# Side-chain preferences of a minibinder against a formyl transferase domain protein

The target is a formyl transferase N-terminal domain-containing protein from Pseudomonadota.

Target sequence: MKGNIMKRVNVLVDNESWILPYAEILVRDLKERKIDALLCRSAASLSEGWITFLLGCTKLISEKDLKKSQHNLVVHESALPKGKGFAPVAWQILEGAHEIPVSLIEALPNKADAGNIWLQDSIYLKGTELCSEWRRLQGECSICLCLKAVDDYQNIKPVKQQGEETFYPRRTPIDSELNVHDSLSSQFNLLRVVDNQHYPAFFYHDGKKYVLKIEQADIEDD

Starting minibinder sequence: MSEKQLQQYLEYIRQIFEQSMENLIADFQEKSAKDPSEEVRQEFKDEVAEYKKQYKQMVKNAEED

Modelled complex:
């Protein structure tokens, strides 16, 4: 059912997320392809159509709402079925990874991170990227995968996930605590995954909590 | 699926449900502060029931695999 007249694509971001500007770019790029693209801020605003892309969503999506589109696709940043769960980029950075696989998969009713894989790509990290920079790479990669799914749709053959599952738990603000007895170098990957605004690094001194915000200095000719 | 793998997956979907419920409650608190109508309350009740239904089905699906 590829109708050139009515190719409705929903792009859903259901929260106040850092990914929202990238979702806006995706919508714009889809419109340039003559696709009827809609930015949706809740599942209630989804229109019936061809594809729903779910970006950074934090709420369950009902089967009724999933049935509004022929395909529902979510971006997950791991080599699935490894790294199911939460904050996969952050966990992989903490593990010392320099390559972060990124998968575009089907969103299934009543199953999480379990859908067939449509496309895979990777984010490449030097090891010095702070949260804003690797989020930029994640957002750009997510746009690229969603556009490839549209551009190469007729050639995509989804494949079933194969192998052992592993799971990443939720991170909470407590996970951003620095160990005052360790060097900054030994904790640099923790400093890379903290969010200065929402989940900043912190430590205690004499029973008082201190927030530590990290920024890369402008030492280049910029 | 081994018993260890099943327990890991059940914990994972429990965390999904917790995150979804936290966000649903936060949205309701914000919306009801602006519109304290019974319609807003009923929408929240319906969504809570839907999330619980999805969670139960996710658990059932996992245990049947």
């Amino acid at each position: 059912m590829k109708g050139n007249i009515m190719k409705r694509v929903n792009v859903l971001v259901d929260n106040e997320s850092w990914i929202l500007p990238y979702a806006e770019i995706l919508v714009r790029d889809l419109k340039e392809r003559k696709i009827d693209a809609l930015l949706c801020r809740s599942a209630a605003s989804l229109s019936e159509g061809w594809i729903t892309f779910l970006l950074g969503c934090t709420k369950l999506i009902s089967e009724k709402d999933l049935k509004k589109s022929q395909h529902n696709l979510v971006v997950h940043e791991s080599a699935l079925p490894k790294g199911k769960g939460f904050a996969p980029v952050a966990w992989q950075i903490l593990e010392g990874a320099h390559e972060i696989p990124v998968s575009l998969i089907e969103a299934l009713p009543n199953k999480a991170d379990a859908g067939n894989i449509w496309l895979q790509d990777s984010i490449y990290l030097k090891g010095t990227e702070l949260c804003s920079e690797w989020r930029r790479l994640q957002g750009e990669c997510s746009i690229c995968l969603c556009l490839k799914a549209v551009d190469d749709y007729q050639n995509i053959k989804p494949v079933k996930q194969q192998g052992e599952e592993t799971f990443y738990p939720r991170r909470t603000p407590i996970d951003s605590e620095l160990n005052v007895h360790d060097s900054l170098s030994s904790q640099f990957n923790l400093l890379r995954v903290v969010d200065n605004q929402h989940y900043p690094a912190f430590f205690y001194h004499d029973g008082k909590k201190y927030v530590l915000k990290i920024e890369q200095a402008d030492i280049e000719d910029d | 699926m081994s018993e260890k793998q099943l327990q890991q997956y059940l914990e994972y979907i429990r965390q999904i449900f917790e995150q979804s419920m936290e966000n649903l409650i936060a949205d309701f608190q914000e919306k009801s502060a602006k519109d304290p109508s019974e319609e807003v309350r009923q929408e929240f009740k319906d969504e809570v029931a839907e999330y619980k239904k999805q969670y139960k089905q996710m658990v059932k699906n996992a245990e049947e695999d």

All structures and outcomes here come from computational prediction and scoring of the interface, and none has been confirmed by experiment.

## Helix 1 at target F86 and F167

The first variant is I16N/Q19R/Q57M. In binder helix 1, I16 rests against target L60 and F86, and Q19 against target T58, F86 and R170; in helix 2, Q57 meets target N110. The variant is inferior by the score, so the starting design remains the incumbent, the design on which the next variant is built. R19 and M57 keep the same partners, but N16 only grazes its two. Placing a polar residue beside hydrophobic ones is a likely cost, although no mutation is isolated.

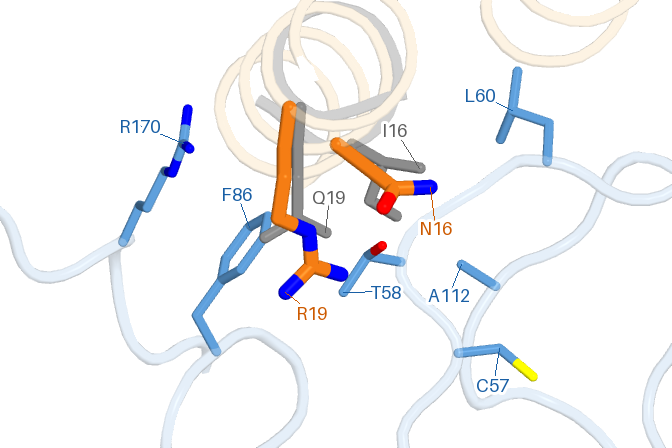
Q19R and I16N near target T58, L60, F86 and R170, with old side chains in gray, new ones in orange and target residues in blue. In every panel, a dashed line is a polar contact in that particular model; the text follows the consensus of the predictions, so the two can differ.

Y9F/Y12N/E22A alters three helix 1 positions. Y9 touches target F167, and E22 forms a salt bridge with target R170. Y12 lies among target K84, G85, F86, A112, D113 and F167, with a hydrogen bond to D113. The combination is predicted to be very harmful. The binder can no longer be placed reliably, so new contacts cannot be read; losing the large ring at position 12 is one plausible cause.

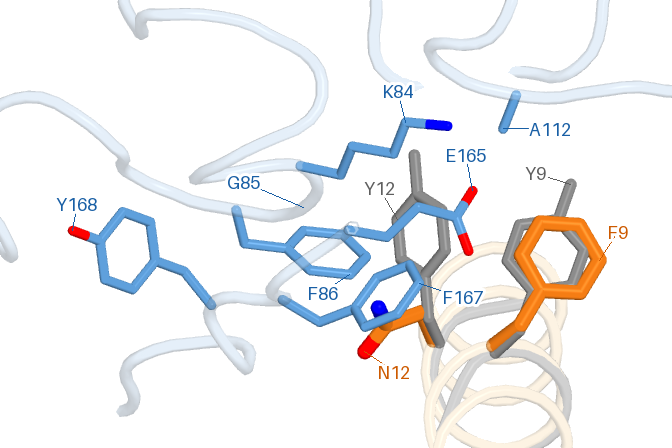
Y12N and Y9F, overlaid on the earlier design's pose, near target G85, F86, A112 and F167.

Y12T/Q19D/Q54H changes the same tyrosine, along with Q19, beside target T58, F86 and R170, and helix 2 residue Q54, which contacts target L60. It is far inferior by the score. Again no dependable binding geometry emerges. This variant and the previous one share a small polar residue at position 12, which suggests that the site needs more nonpolar bulk.

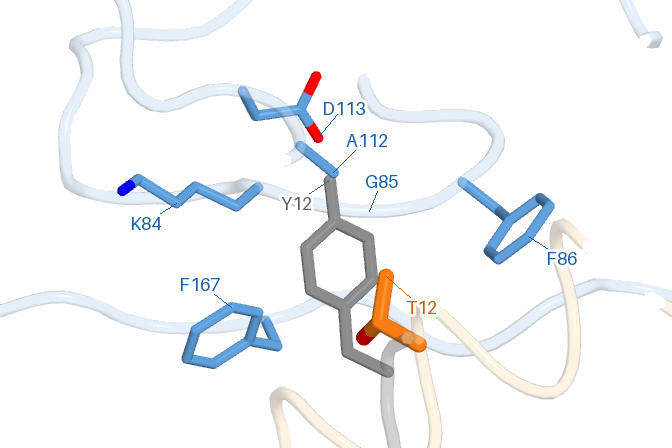
Y12T among target K84, G85, F86, A112, D113 and F167.

## The target's L60–S62 loop and the A112 region

Q54I alone replaces the binder glutamine that lies against target L60. It is predicted to be helpful and becomes the incumbent. I54 keeps that contact and adds target S62, while binder Y9 gains a hydrogen bond to the backbone of target A112. A branched hydrocarbon probably suits the neighbouring leucine better than a polar amide does.

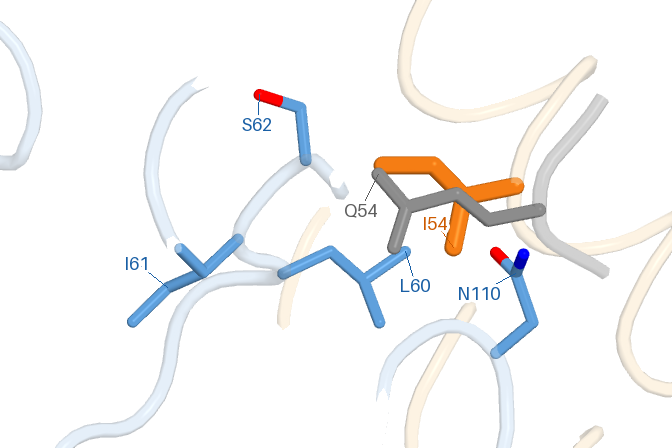
Q54I beside target L60, I61, S62 and N110.

In Y9F/E22V/D65L, the mutated residues are Y9, now engaging target A112 and F167, E22, paired with target R170, and the terminal D65, which only brushes target K111. The score ranks this variant far inferior to the incumbent. F9 still touches F167 but lacks the hydroxyl for the backbone bond, and neither V22 nor L65 holds a stable contact. The lost hydrogen bond and salt bridge may both contribute.

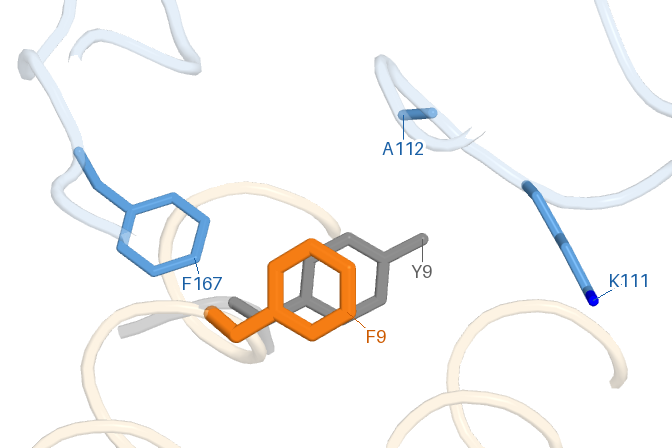
Y9F near target K111, A112 and F167.

Y12K puts lysine in place of the ring that sits between target G85, F86, A112 and F167 and hydrogen-bonds to target D113. This single mutation is predicted to be severely harmful. It leaves the binder without a reliable placement, showing that position 12 alone can disrupt the modelled interface. Despite the nearby aspartate, a charged amine seems poorly suited to a site flanked by phenylalanines.

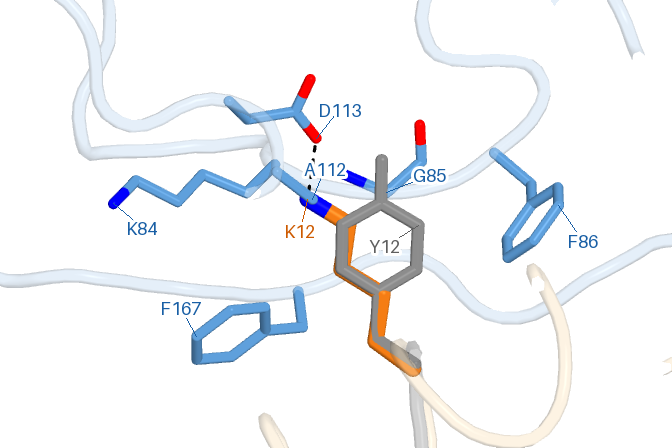
Y12K among target G85, F86, A112, D113 and F167.

Q19E/E22D/I54M involves Q19, now against target T58 and R170, E22, also at R170, and I54, on target L60 and S62. The result is inferior by the score. E19 touches target F86 and R170, D22 keeps the salt bridge, and M54 keeps both partners, although binder E50 loses target S62. With so much preserved, the contacts offer no clear explanation.

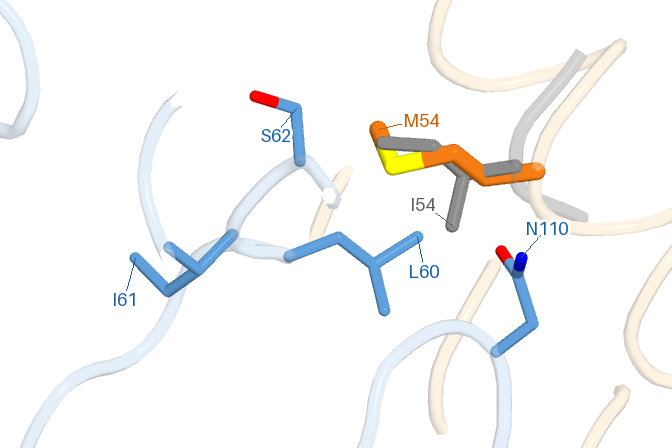
I54M beside target L60, I61, S62 and N110.

Q15M/E50T/I54V spans both helices. Q15 contacts target F86 and hydrogen-bonds to the backbone of target R170, E50 meets target S62, and I54 covers target L60 and S62. Together the mutations are predicted to be harmful. M15 retains F86 without the hydrogen bond, T50 hardly reaches S62, and V54 keeps its partners; binder I16 also loses F86. Several small losses may add up.

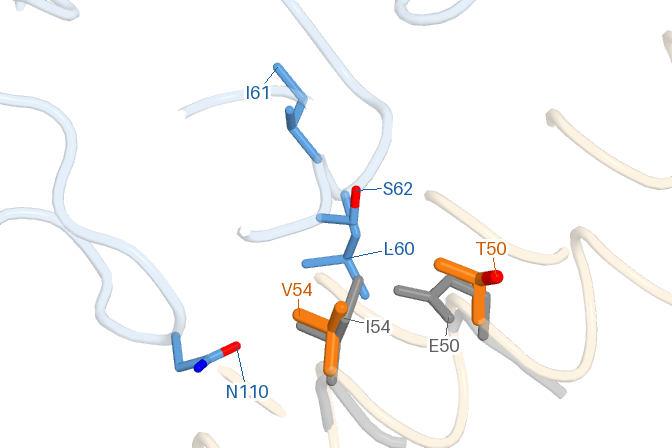
I54V and E50T near target L60, I61 and S62.

## The target's T58–L60 and N110–K111 segments

N23A/Y51N/N61E acts on two target loops. N23 hydrogen-bonds to target T58 and touches K59, Y51 leans on target L60, and N61 hydrogen-bonds to the backbone of target N110. The variant is superior by the score, and all three mutations are carried forward. E61 hydrogen-bonds to N110 and adds a salt bridge with target K111, A23 keeps K59, and N51 scarcely meets L60. Binder L24 and M58 gain contacts with K59 and L60 respectively. The new charge pair plausibly helps offset the losses, which include binder S20's bond to the T58 backbone, but its share cannot be separated.

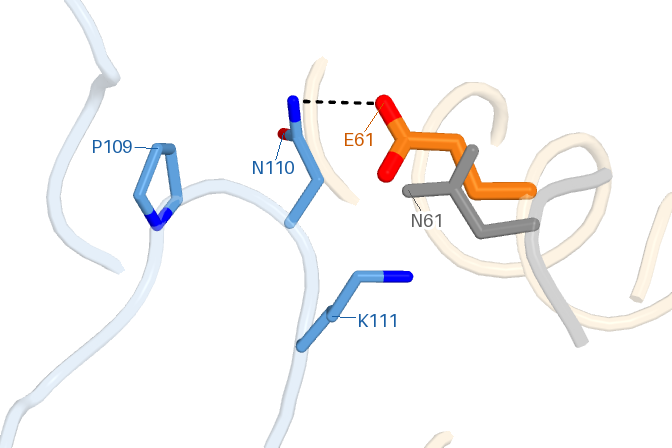
N61E beside target P109, N110 and K111.

F17M replaces a helix 1 ring that has only marginal contact with target L60. The score is essentially unchanged, and the incumbent keeps F17. M17 is just as marginal, although binder Q19 picks up target F86. This peripheral position appears to accept either hydrophobic side chain.

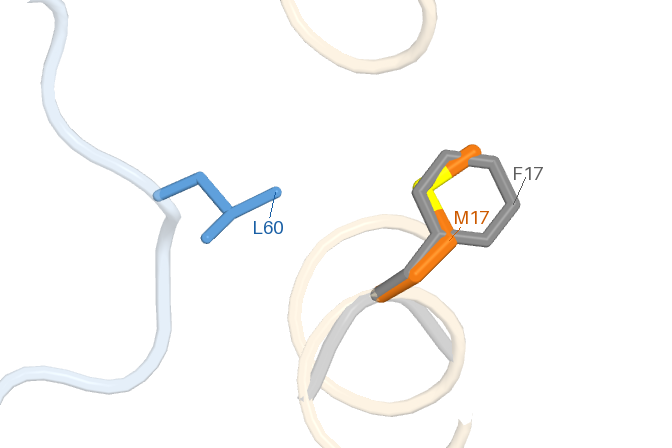
F17M beside target L60.

I16W enlarges the binder residue that lies against target L60 and F86. It is predicted to be harmless but brings no advantage and is not retained. W16 touches target L60 and A112 and hydrogen-bonds to the backbone of target T58, while no longer contacting F86. There seems to be room for a large ring, with the new contacts perhaps only compensating for the old one.

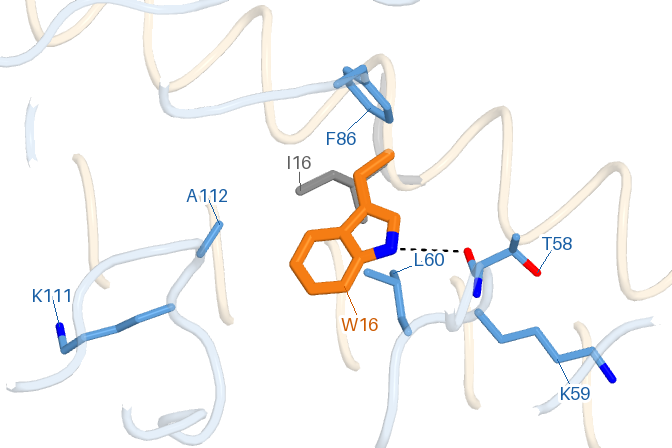
I16W among target T58, K59, L60, F86 and A112.

D27E/I54A/E61H changes D27, which forms a salt bridge with target K59, I54, on target L60 and S62, and E61, bonded to target N110 and K111. By the score, it is inferior to the incumbent. E27 preserves its salt bridge, but A54 reaches only L60, and H61 touches both partners without the hydrogen bond or charge pairing. The two helix 2 mutations are therefore the likelier causes.

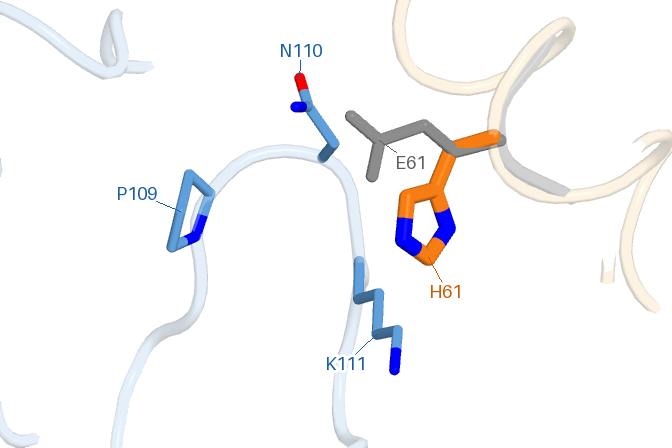
E61H beside target P109, N110 and K111.

## The aromatic site at target F86 and the helix 2 face

Y12F removes only the hydroxyl through which binder Y12 bonds to target D113. The mutation is predicted to be harmless, and without a gain the incumbent stays. F12 keeps contact with target G85, F86, A112, D113 and F167. Set against the lysine result, this suggests that the ring's packing matters more than its hydrogen bond. Binder E61 also loses its salt bridge with target K111 here, so that pair may not be essential.

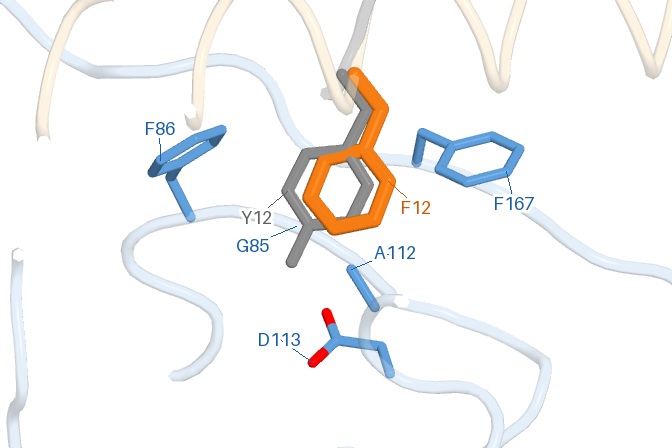
Y12F among target G85, F86, A112, D113 and F167.

D27T/Y55P/M58L affects D27, paired with target K59, and two helix 2 residues: Y55, which skims target L60, and M58, which contacts target L60, N110 and K111. The variant is far inferior by the score. T27 makes a hydrogen bond in place of the salt bridge, P55 has no lasting contact, and L58 loses L60. Binder Y9 and E61 also lose their hydrogen bonds to the target. Proline lacks the backbone NH that a helix needs, so distortion of helix 2 is a reasonable, unproven explanation for such widespread change.

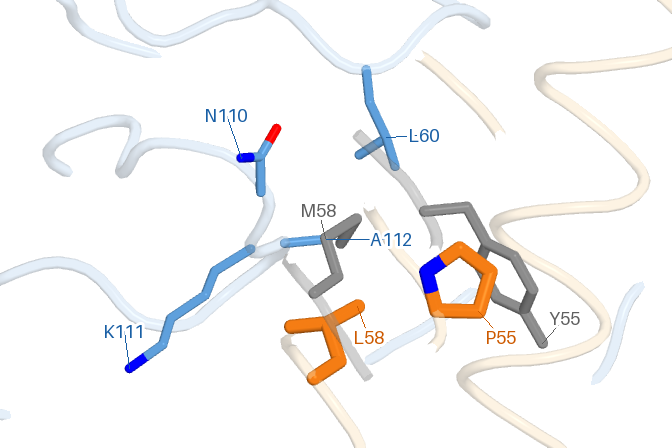
M58L and Y55P near target L60, N110, K111 and A112.

Y9R/E22D/I54M replaces Y9, at target A112 and F167, E22, at target R170, and I54, at target L60 and S62. It scores about level with the incumbent and is not adopted. R9 keeps F167 and trades the backbone hydrogen bond for a salt bridge with target E165, which may compensate; D22 and M54 keep their partners. Both also occurred in the inferior Q19E/E22D/I54M, which casts some suspicion on Q19E, although the backgrounds differ.

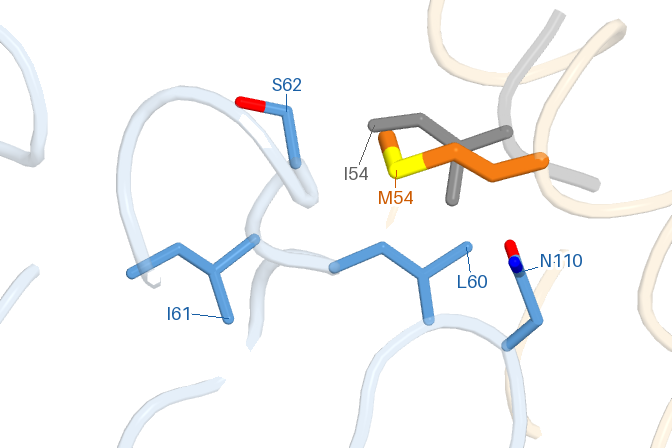
I54M near target L60, I61, S62 and N110.

## Helix 1 from target K59 to F167

I16L/Q19M/L24I covers the middle of helix 1, where I16 contacts target L60 and F86, Q19 contacts target T58 and R170, and L24 contacts target K59. The set is predicted to be helpful and becomes the incumbent. M19 adds F86 to its partners, L16 keeps only F86, and I24 stays on K59. Binder F17 settles against L60 and binder E47 forms a salt bridge with K59, while binder Q15 loses its bond to the R170 backbone. Methionine's flexible, nonpolar chain probably suits the F86 ring, but the credit belongs to the set.

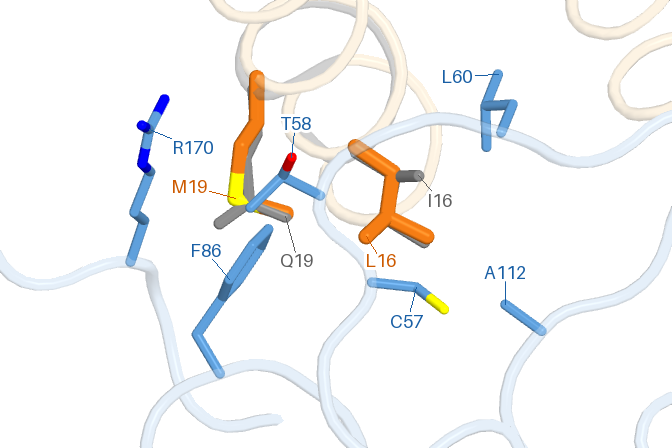
Q19M and I16L near target T58, L60, F86 and R170.

Y12M/A23D/D65Q changes Y12, between target F86 and F167, A23, against target K59, and D65, which in this incumbent forms a salt bridge with target K111. The score hardly moves, and the incumbent is kept. M12 touches target K84, G85, A112 and F167, D23 adds a hydrogen bond to target T58, and Q65 nearly loses K111. Position 12 thus seems to tolerate a sizeable nonpolar side chain without a ring, although D23 could be masking a cost.

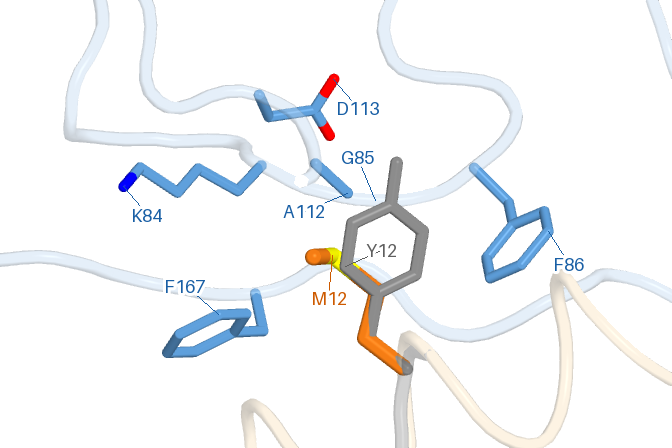
Y12M among target K84, G85, F86, A112, D113 and F167.

Y9F/F17D/E47D alters Y9, which touches target A112 and F167 and bonds to the A112 backbone, F17, on target L60, and E47, paired with target K59. The prediction is that the combination is harmful. F9 retains only F167, D17 makes little contact with L60, and the shorter D47 no longer holds K59. Each mutation gives up an interaction, so any of them could contribute.

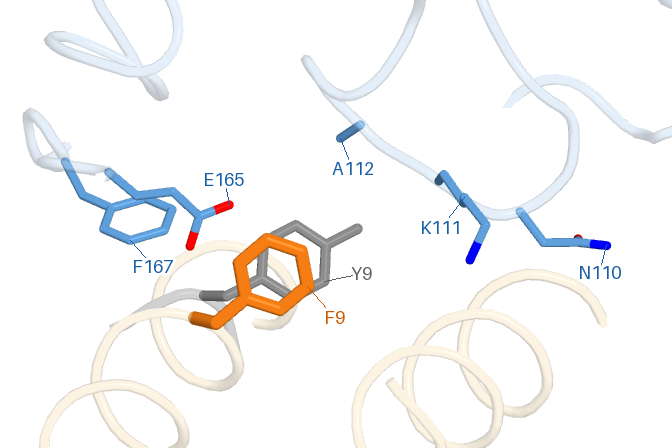
Y9F near target K111, A112, E165 and F167.

## The interface as a whole

The best design overall is the incumbent produced by I16L/Q19M/L24I. Relative to the start it carries I16L/Q19M/N23A/L24I/Y51N/Q54I/N61E. It is far superior to the starting design by the score, and its interface is predicted with confidence.

Final minibinder sequence: MSEKQLQQYLEYIRQLFEMSMEAIIADFQEKSAKDPSEEVRQEFKDEVAENKKIYKQMVKEAEED

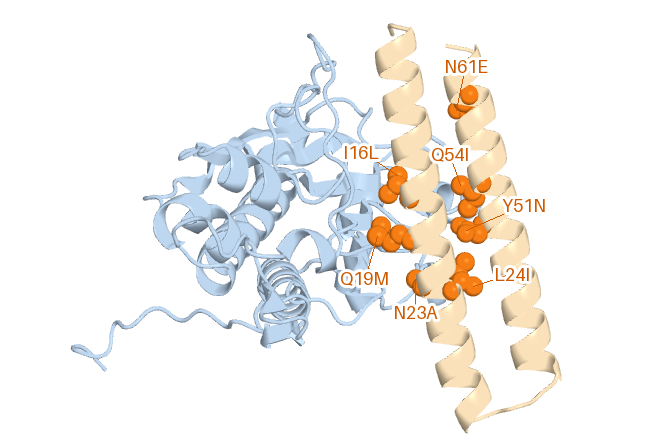
The final complex, with the target in pale blue, the binder in pale orange and the side chains that differ from the start as orange spheres.

The predictions favor a binder that covers target F86, F167 and L60 with nonpolar side chains. Binder position 12 needs a large, mostly hydrophobic residue: tyrosine and phenylalanine score alike, and methionine appears tolerated. At position 54, isoleucine in place of glutamine is the one gain traced to a single mutation. Evidence drawn mostly from combined mutations also supports a hydrophobic residue at 16 and methionine at 19.

Around this core, the predictions favor complementary polar groups: acidic binder residues at 22 for target R170, at 27 and 47 for target K59, and at 61 for target N110 and K111. Binder position 9 fares best when it both touches target F167 and makes a polar bond, as tyrosine and arginine do. These preferences are inferred from variants with several mutations.

The clearest thing to avoid is lysine at binder position 12, and probably small polar residues there too. With less certainty, the predictions also disfavor proline within helix 2, phenylalanine at 9, asparagine at 16, aspartate at 17, charged residues at 19, loss of the acid at 22 and side chains smaller than isoleucine at 54.